# Mutating a minibinder against a Lichtheimia glutaredoxin-like protein

The target was a glutaredoxin-like protein from Lichtheimia: MASRAITLTLFSSSTCSLCTTAKDAILKVQKHYPFQLSVVDIHKPECPKEFADKYIFDIPVVHLNDQFLTQHRVKEDKLLDALKKYAATGVVNKIPS

The starting binder was: SWERIHQILRQFARNGGRGAERVYREILRIVERADDMSADELEIAISQMELALVSLPGLSRIARRLIRRIIRELERQLRRVLQ

The predicted pose of the binder on its target:
């Protein structure tokens, strides 16, 4: 059975008070569960304009392999559960805010 | 009052294009629900209001003052809930 590679993308901004807390929660989960983390500042040109416009009012936003996973808050236990389900099924289960 | 807040936010939405209309509706939803929000919901709402001030070009002086007033009211409500 081939393992599924996981990249989490955190859409964020330096002006976002909740984004630091969300990143810290993701990094804590990363200590115990393997994945790559990409942090994208929505105000920089590296962020696709579609997502910068879409998420400007809603950051922090997390994608799992380019699919929406959660926004505003990252709960460590819920993130871990979603990662395990994705690894087992290939399905991204959105986390309610 | 609510009517004044609604009038100002509708003017913002009309002048700001597609993205601004969504933001206007979310701000109004926040204002209408503030007394019933949990601490977590209030913290999110405050972050959204702060993002609107920083990220939306073309806000009038009156709109900016109103949004800052809404932030202060949300912060007061959050303090009450956290007691």
């Amino acid at each position: 059975m081939a393992s599924r590679a996981i990249t989490l993308t955190l859409f964020s901004s330096s002006t976002c008070s909740l984004c630091t807390t969300a990143k810290d929660a993701i990094l804590k989960v990363q200590k115990h569960y393997p994945f790559q983390l990409s942090v994208v500042d929505i105000h920089k040109p590296e962020c696709p304009k579609e997502f910068a416009d879409k998420y400007i009012f809603d950051i922090p936003v997390v994608h799992l392999n380019d699919q929406f996973l959660t926004q505003h808050r990252v709960k460590e236990d819920k993130l871990l559960d979603a990662l395990k389900k994705y690894a087992a099924t290939g399905v991204v289960n959105k986390i309610p805010s | 009052s609510w009517e004044r807040i609604h009038q100002i936010l509708r003017q913002f939405a009309r002048n700001g294009g597609r993205g601004a209309e969504r933001v206007y509706r979310e701000i109004l939803r926040i204002v209408e629900r503030a007394d019933d929000m949990s601490a977590d919901e209030l913290e999110i709402a405050i972050s959204q209001m702060e993002l609107a001030l920083v990220s939306l070009p073309g806000l009038s002086r009156i709109a900016r003052r109103l949004i800052r007033r809404i932030i202060r009211e949300l912060e007061r409500q959050l303090r009450r809930v956290l007691q």

Every structure described here, and every gain, loss or lack of change in binding, was computed rather than measured.

## L51T

With L51T, the binder was predicted to underperform the template, meaning the best design so far, here the starting sequence. In helix 3, L51 had rested against target C16 and I59. Threonine kept I59 but traded C16 for I56, while binder V54 lost target T15. The smaller, more polar side chain probably covered this nonpolar patch less well.

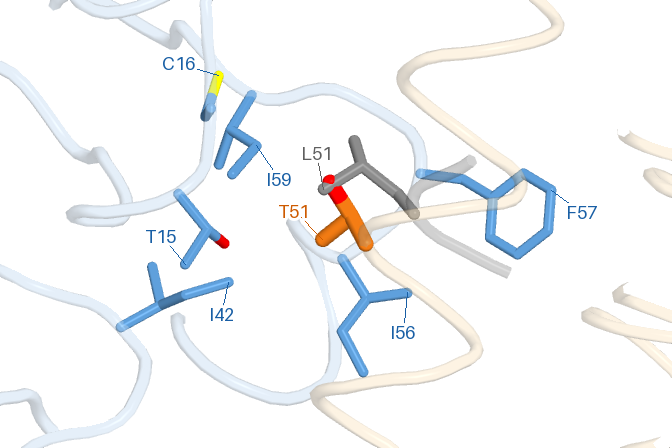
L51T near target C16, I56 and I59, with the old side chain gray, the new one orange and target residues blue. Dashes in these pictures mark polar contacts in a single prediction; the text counts only contacts that most of the models share.

## Q48V

Built from the same template, Q48V was a far weaker predicted binder. Q48, in helix 3, had lain against target F57 and hydrogen-bonded to its backbone. Valine's side chain cannot make that bond, a plausible cause, although the variant could not be placed reliably on the target.

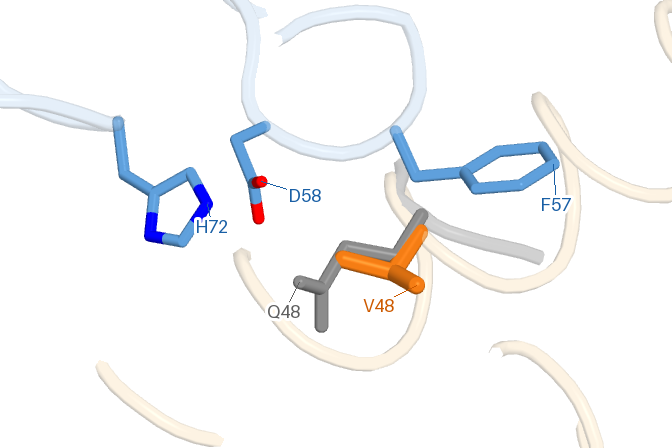
Q48V beside target F57, D58 and H72.

## I27N+S47I+Q48D

With I27N+S47I+Q48D present, the binder's modelled hold loosened greatly, and no dependable pose emerged. Binder I27, in helix 2, and Q48 had both touched target F57, while S47, in helix 3, met target L18. Added polarity and charge around an aromatic ring may have been costly, but no single mutation could be blamed.

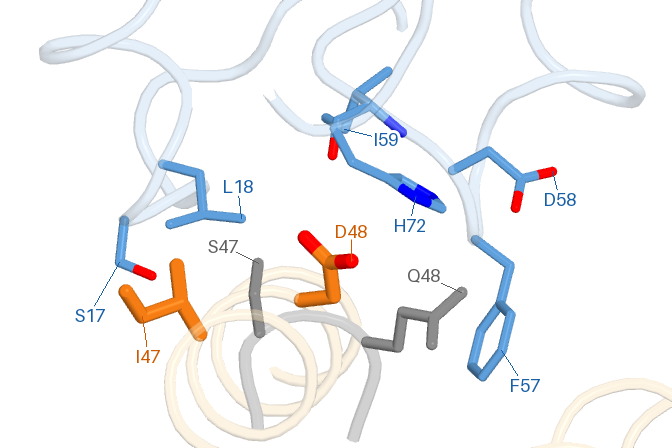
Q48D and S47I laid onto the earlier pose, near target L18, F57 and D58.

## R22T

Computed against the template, R22T was negative for binding. From helix 2, R22 had formed a salt bridge with target D58 and a hydrogen bond to the backbone of target K54. Threonine, short and uncharged, kept no lasting contact, and binder I27 also lost target F57. Arginine's reach and charge seemed to help hold this helix in place.

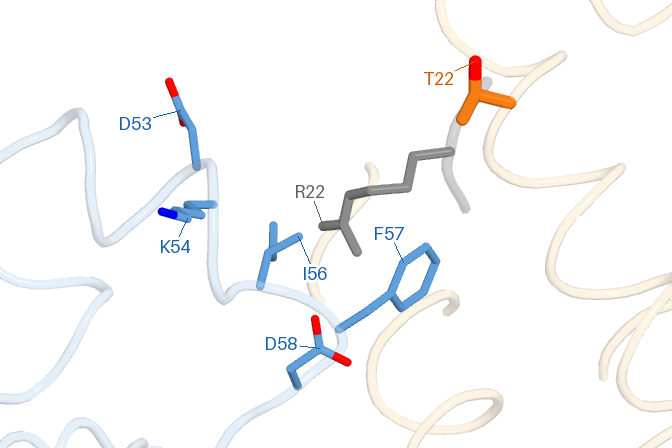
R22T with target K54, F57 and D58.

## Y24F+E26R+A45L

Predicted affinity declined with Y24F+E26R+A45L. Binder positions 24, in helix 2, and 45, in helix 3, made no consistent contact before or after, and R26, in helix 2, lost the glutamate's contact with target F57. The pose shifted: binder L9 and F12 reached F57 and Q48 hydrogen-bonded to target H72, but binder V23 left F57 and R22 lost both polar links. The gains apparently did not repay the losses.

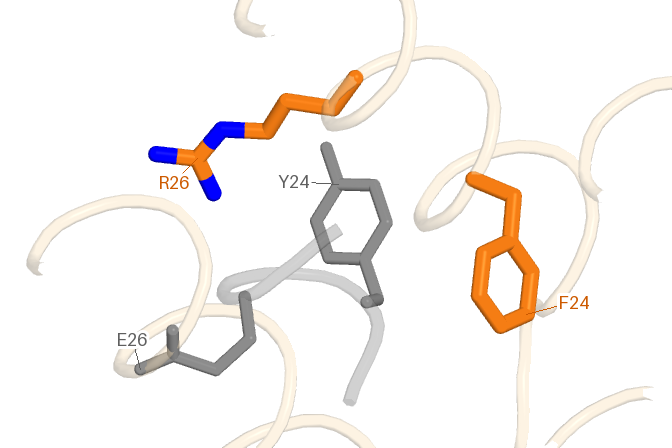
E26R and Y24F, with the old binder laid onto the new pose and no target residue close enough to draw.

## D40F+Q48Y+E50Q

D40F+Q48Y+E50Q, all in helix 3, was predicted to fall far short of the template, and its placement was uncertain. The mutations removed the carboxylate that paired with target R73 and the amide that bonded to the backbone of target F57. Either loss could have mattered, whereas binder E50 had only grazed target S17.

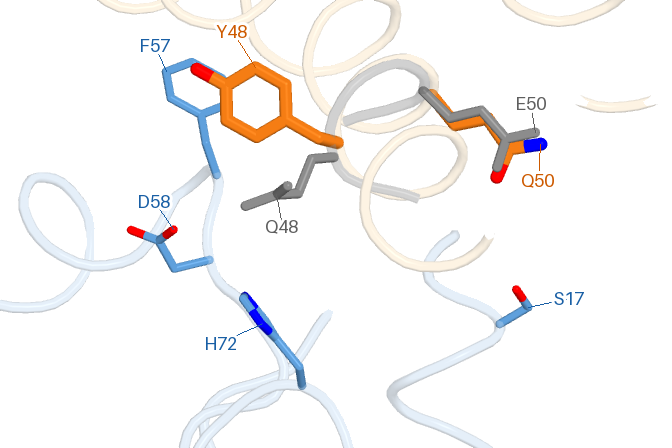
Q48Y and E50Q near target S17, F57, D58 and H72.

## D40I

The D40I variant was modelled as much the weaker binder, with no trustworthy pose. Isoleucine could not replace the salt bridge from binder D40 to target R73. As a lone mutation, it gave more direct evidence that an acidic side chain suited this position.

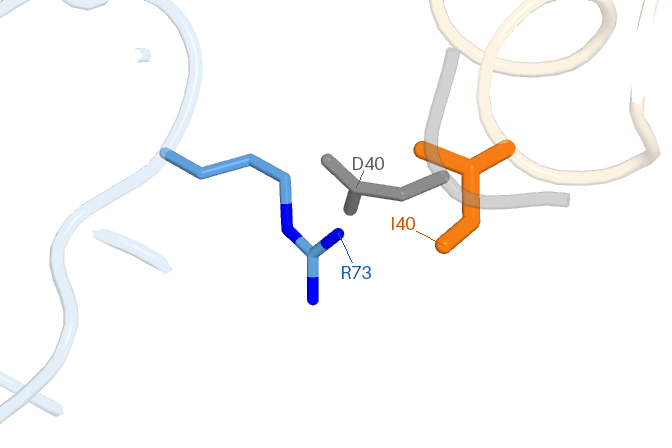
D40I beside target R73.

## E50M

With E50M in place, the predicted hold stayed about the same, and the template was retained. The glancing contact with target S17 disappeared, as did that between binder V54 and target T15. Neither appeared to contribute much.

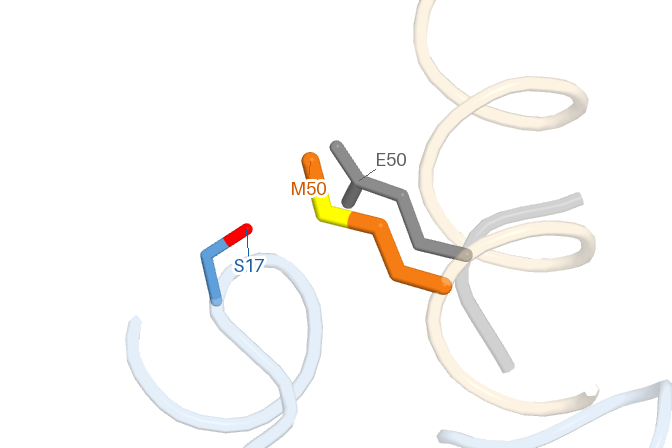
E50M beside target S17.

## E43R

The computed effect of E43R on binding was unfavorable. E43, in helix 3, had made a second salt bridge to target R73, whereas arginine merely brushed target L18. Binder R22, L51 and L56 gained contact with target F57, but binder E26 and I27 lost it, and R22 lost its bond to target K54. Putting a positive charge near R73 may have prompted this rearrangement.

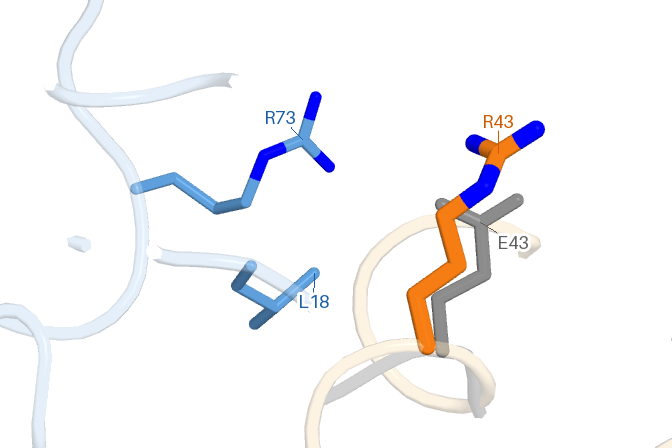
E43R with target L18 and R73.

## I44R

Expected affinity dropped steeply with I44R, and no reliable complex was found. I44, in helix 3, had leaned on target H72. A long, positive side chain probably fitted poorly there, with target R73 next in the chain.

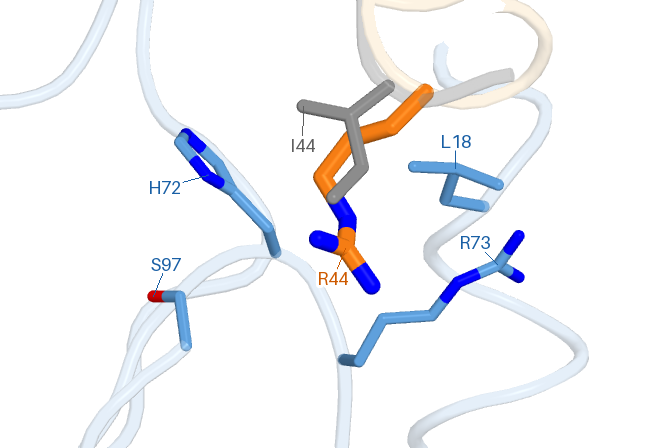
I44R laid onto the earlier pose, near target L18, H72 and R73.

## R22E+E43M+A52G

The R22E+E43M+A52G binder performed far below the template in the prediction and had no well-defined pose. It reversed the charge facing target D58, removed a partner of target R73, and deleted the helix 3 methyl group that touched target F57. Glycine also tends to destabilize helices, but these effects could not be separated.

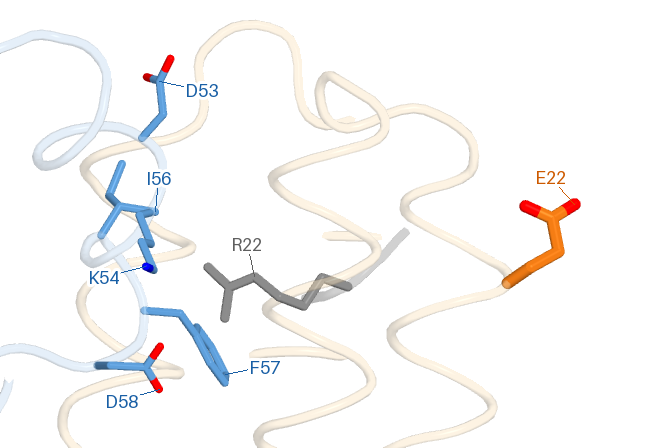
R22E laid onto the earlier pose, near target D53, K54 and D58.

## A45Y

Built from the starting sequence, A45Y was the stronger predicted binder and became the template. Alanine had made no persistent contact, but tyrosine reached target F57, D58 and H72 and hydrogen-bonded to D58. A large ring tipped with a hydroxyl apparently suited this mixed surface.

The pose also moved. Binder R22 exchanged its links to target K54 and D58 for a salt bridge with D53 and contact with I56. Binder E26 met target K54, and binder E43 lost its bridge to target R73.

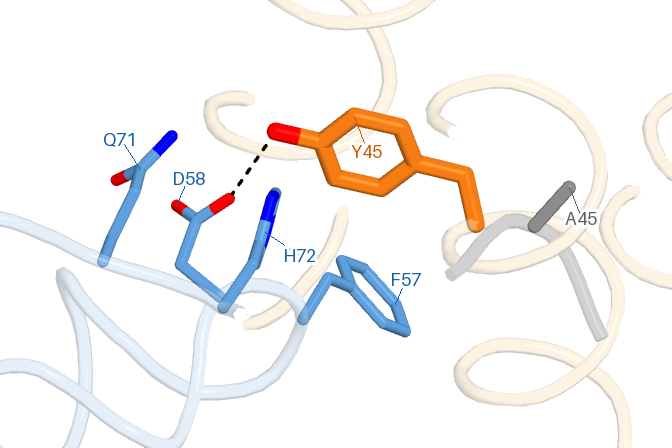
A45Y among target F57, D58, Q71 and H72.

## Q48N

Once Q48N was added, the modelled hold tightened greatly, and the mutation joined A45Y in the template. In the shifted pose, glutamine had touched target F57 and bonded to the backbone of target I59. Asparagine lay against target F57 and D58 and bonded to the backbones of both D58 and I59. Binder L51 and S55 gained target H43, and binder L56 gained target I56, which R22 left.

Unlike the valine, aspartate and tyrosine tried earlier, asparagine preserved the amide. Being one methylene shorter than glutamine, it may have let helix 3 settle closer.

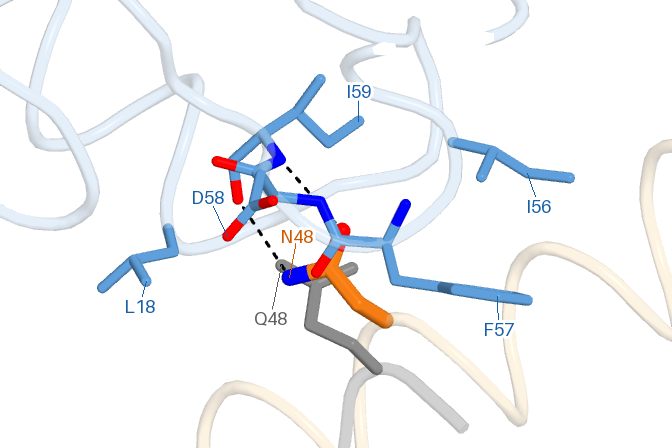
Q48N with target F57, D58 and I59.

## A52W

Computed against the new template, A52W was strongly negative for binding. Tryptophan kept alanine's contact with target F57 and added I56. However, binder N48 lost its packing and backbone bond with target D58, bonding to the F57 backbone instead, and binder L51 lost target H43. The bulky ring probably disturbed the close fit of its neighbors.

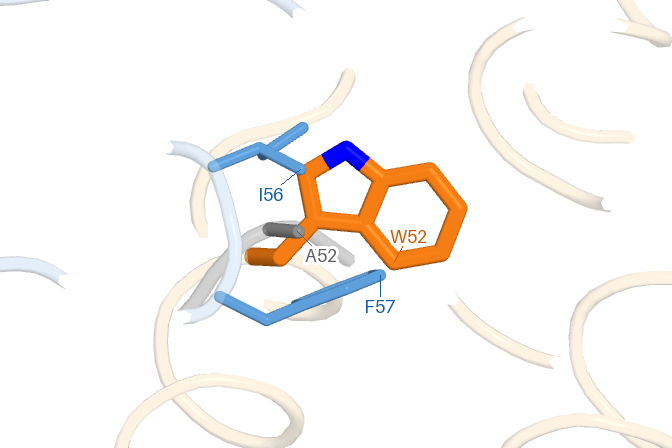
A52W beside target I56 and F57.

## R22G+E26K+N48V

Predicted affinity fell sharply with R22G+E26K+N48V, leaving no credible pose. Binder R22 had touched target D53, and binder E26 had touched target K54, I56 and F57 while lying near the like-charged D58. Lysine might have eased that repulsion, but valine removed the amide bonding to the target backbone. That echoed Q48V, though this variant did not isolate the cause.

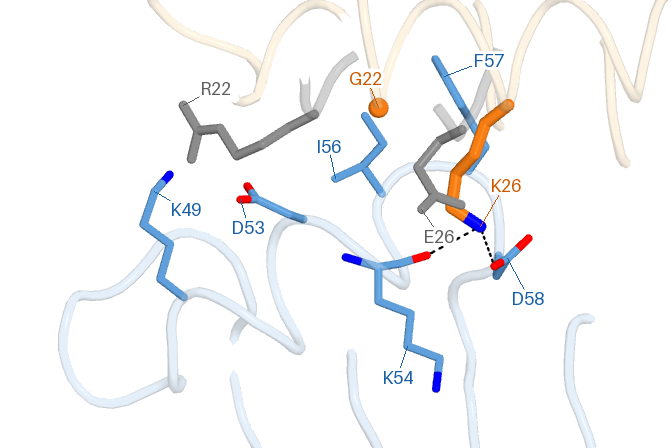
E26K and R22G near target D53, K54, F57 and D58.

## E26R+I27L+L56A

With E26R+I27L+L56A, the binder was predicted to outperform the template, and all three mutations were kept. R26 retained target F57, gave up K54 and I56, and replaced the like-charge pairing with a salt bridge to D58. Binder L27 still met F57, while A56, in a loop, kept target I56 but released H43. Binder P57 picked up H43 and A52 gained I56, although Y45 lost F57 and D58, including its hydrogen bond.

Better charge matching was a plausible explanation, but E26R was never tested alone, and it had formed no such bridge in the earlier, unfavorable combination.

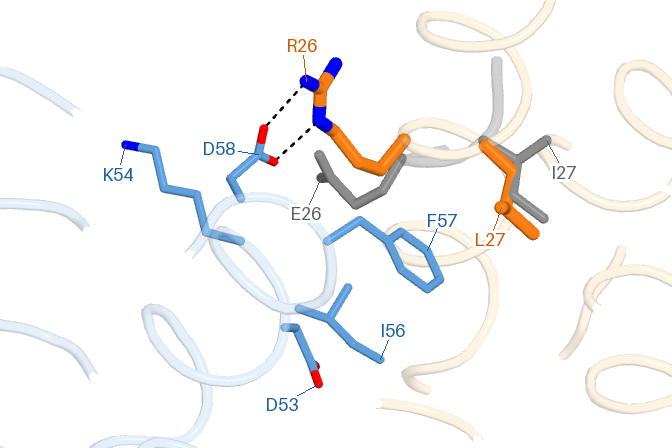
E26R and I27L near target K54, I56, F57 and D58.

## The final design and what the target favors

The best design, predicted to bind far better than the start, carried E26R+I27L+A45Y+Q48N+L56A: SWERIHQILRQFARNGGRGAERVYRRLLRIVERADDMSADELEIYISNMELALVSAPGLSRIARRLIRRIIRELERQLRRVLQ

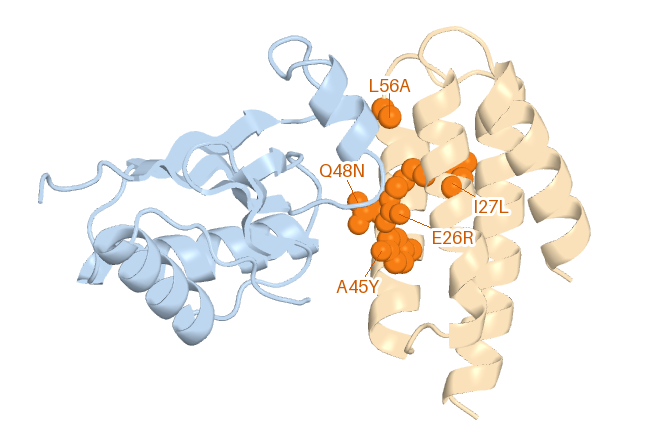
The whole final complex, with the target pale blue, the binder pale orange and side chains that differ from the start as orange spheres.

The predictions favored a largely nonpolar cradle for target F57, including binder V23, L27, I30, M49, A52 and I67. Beside it, they favored a short amide at binder position 48, bonding to the backbone of target D58 and I59. Leucine suited position 51 against target C16 and I59, isoleucine at 44 and tyrosine at 45 suited the surface around target H72, and an acid at 40 complemented target R73. Arginine was preferred at 22 and, with less certainty, at 26 opposite target D58.

The predictions disfavored losing the amide at binder position 48 or the acid at 40, a small polar residue at 22 or 51, a bulky ring at 52, and arginine at 43 or 44 near target R73.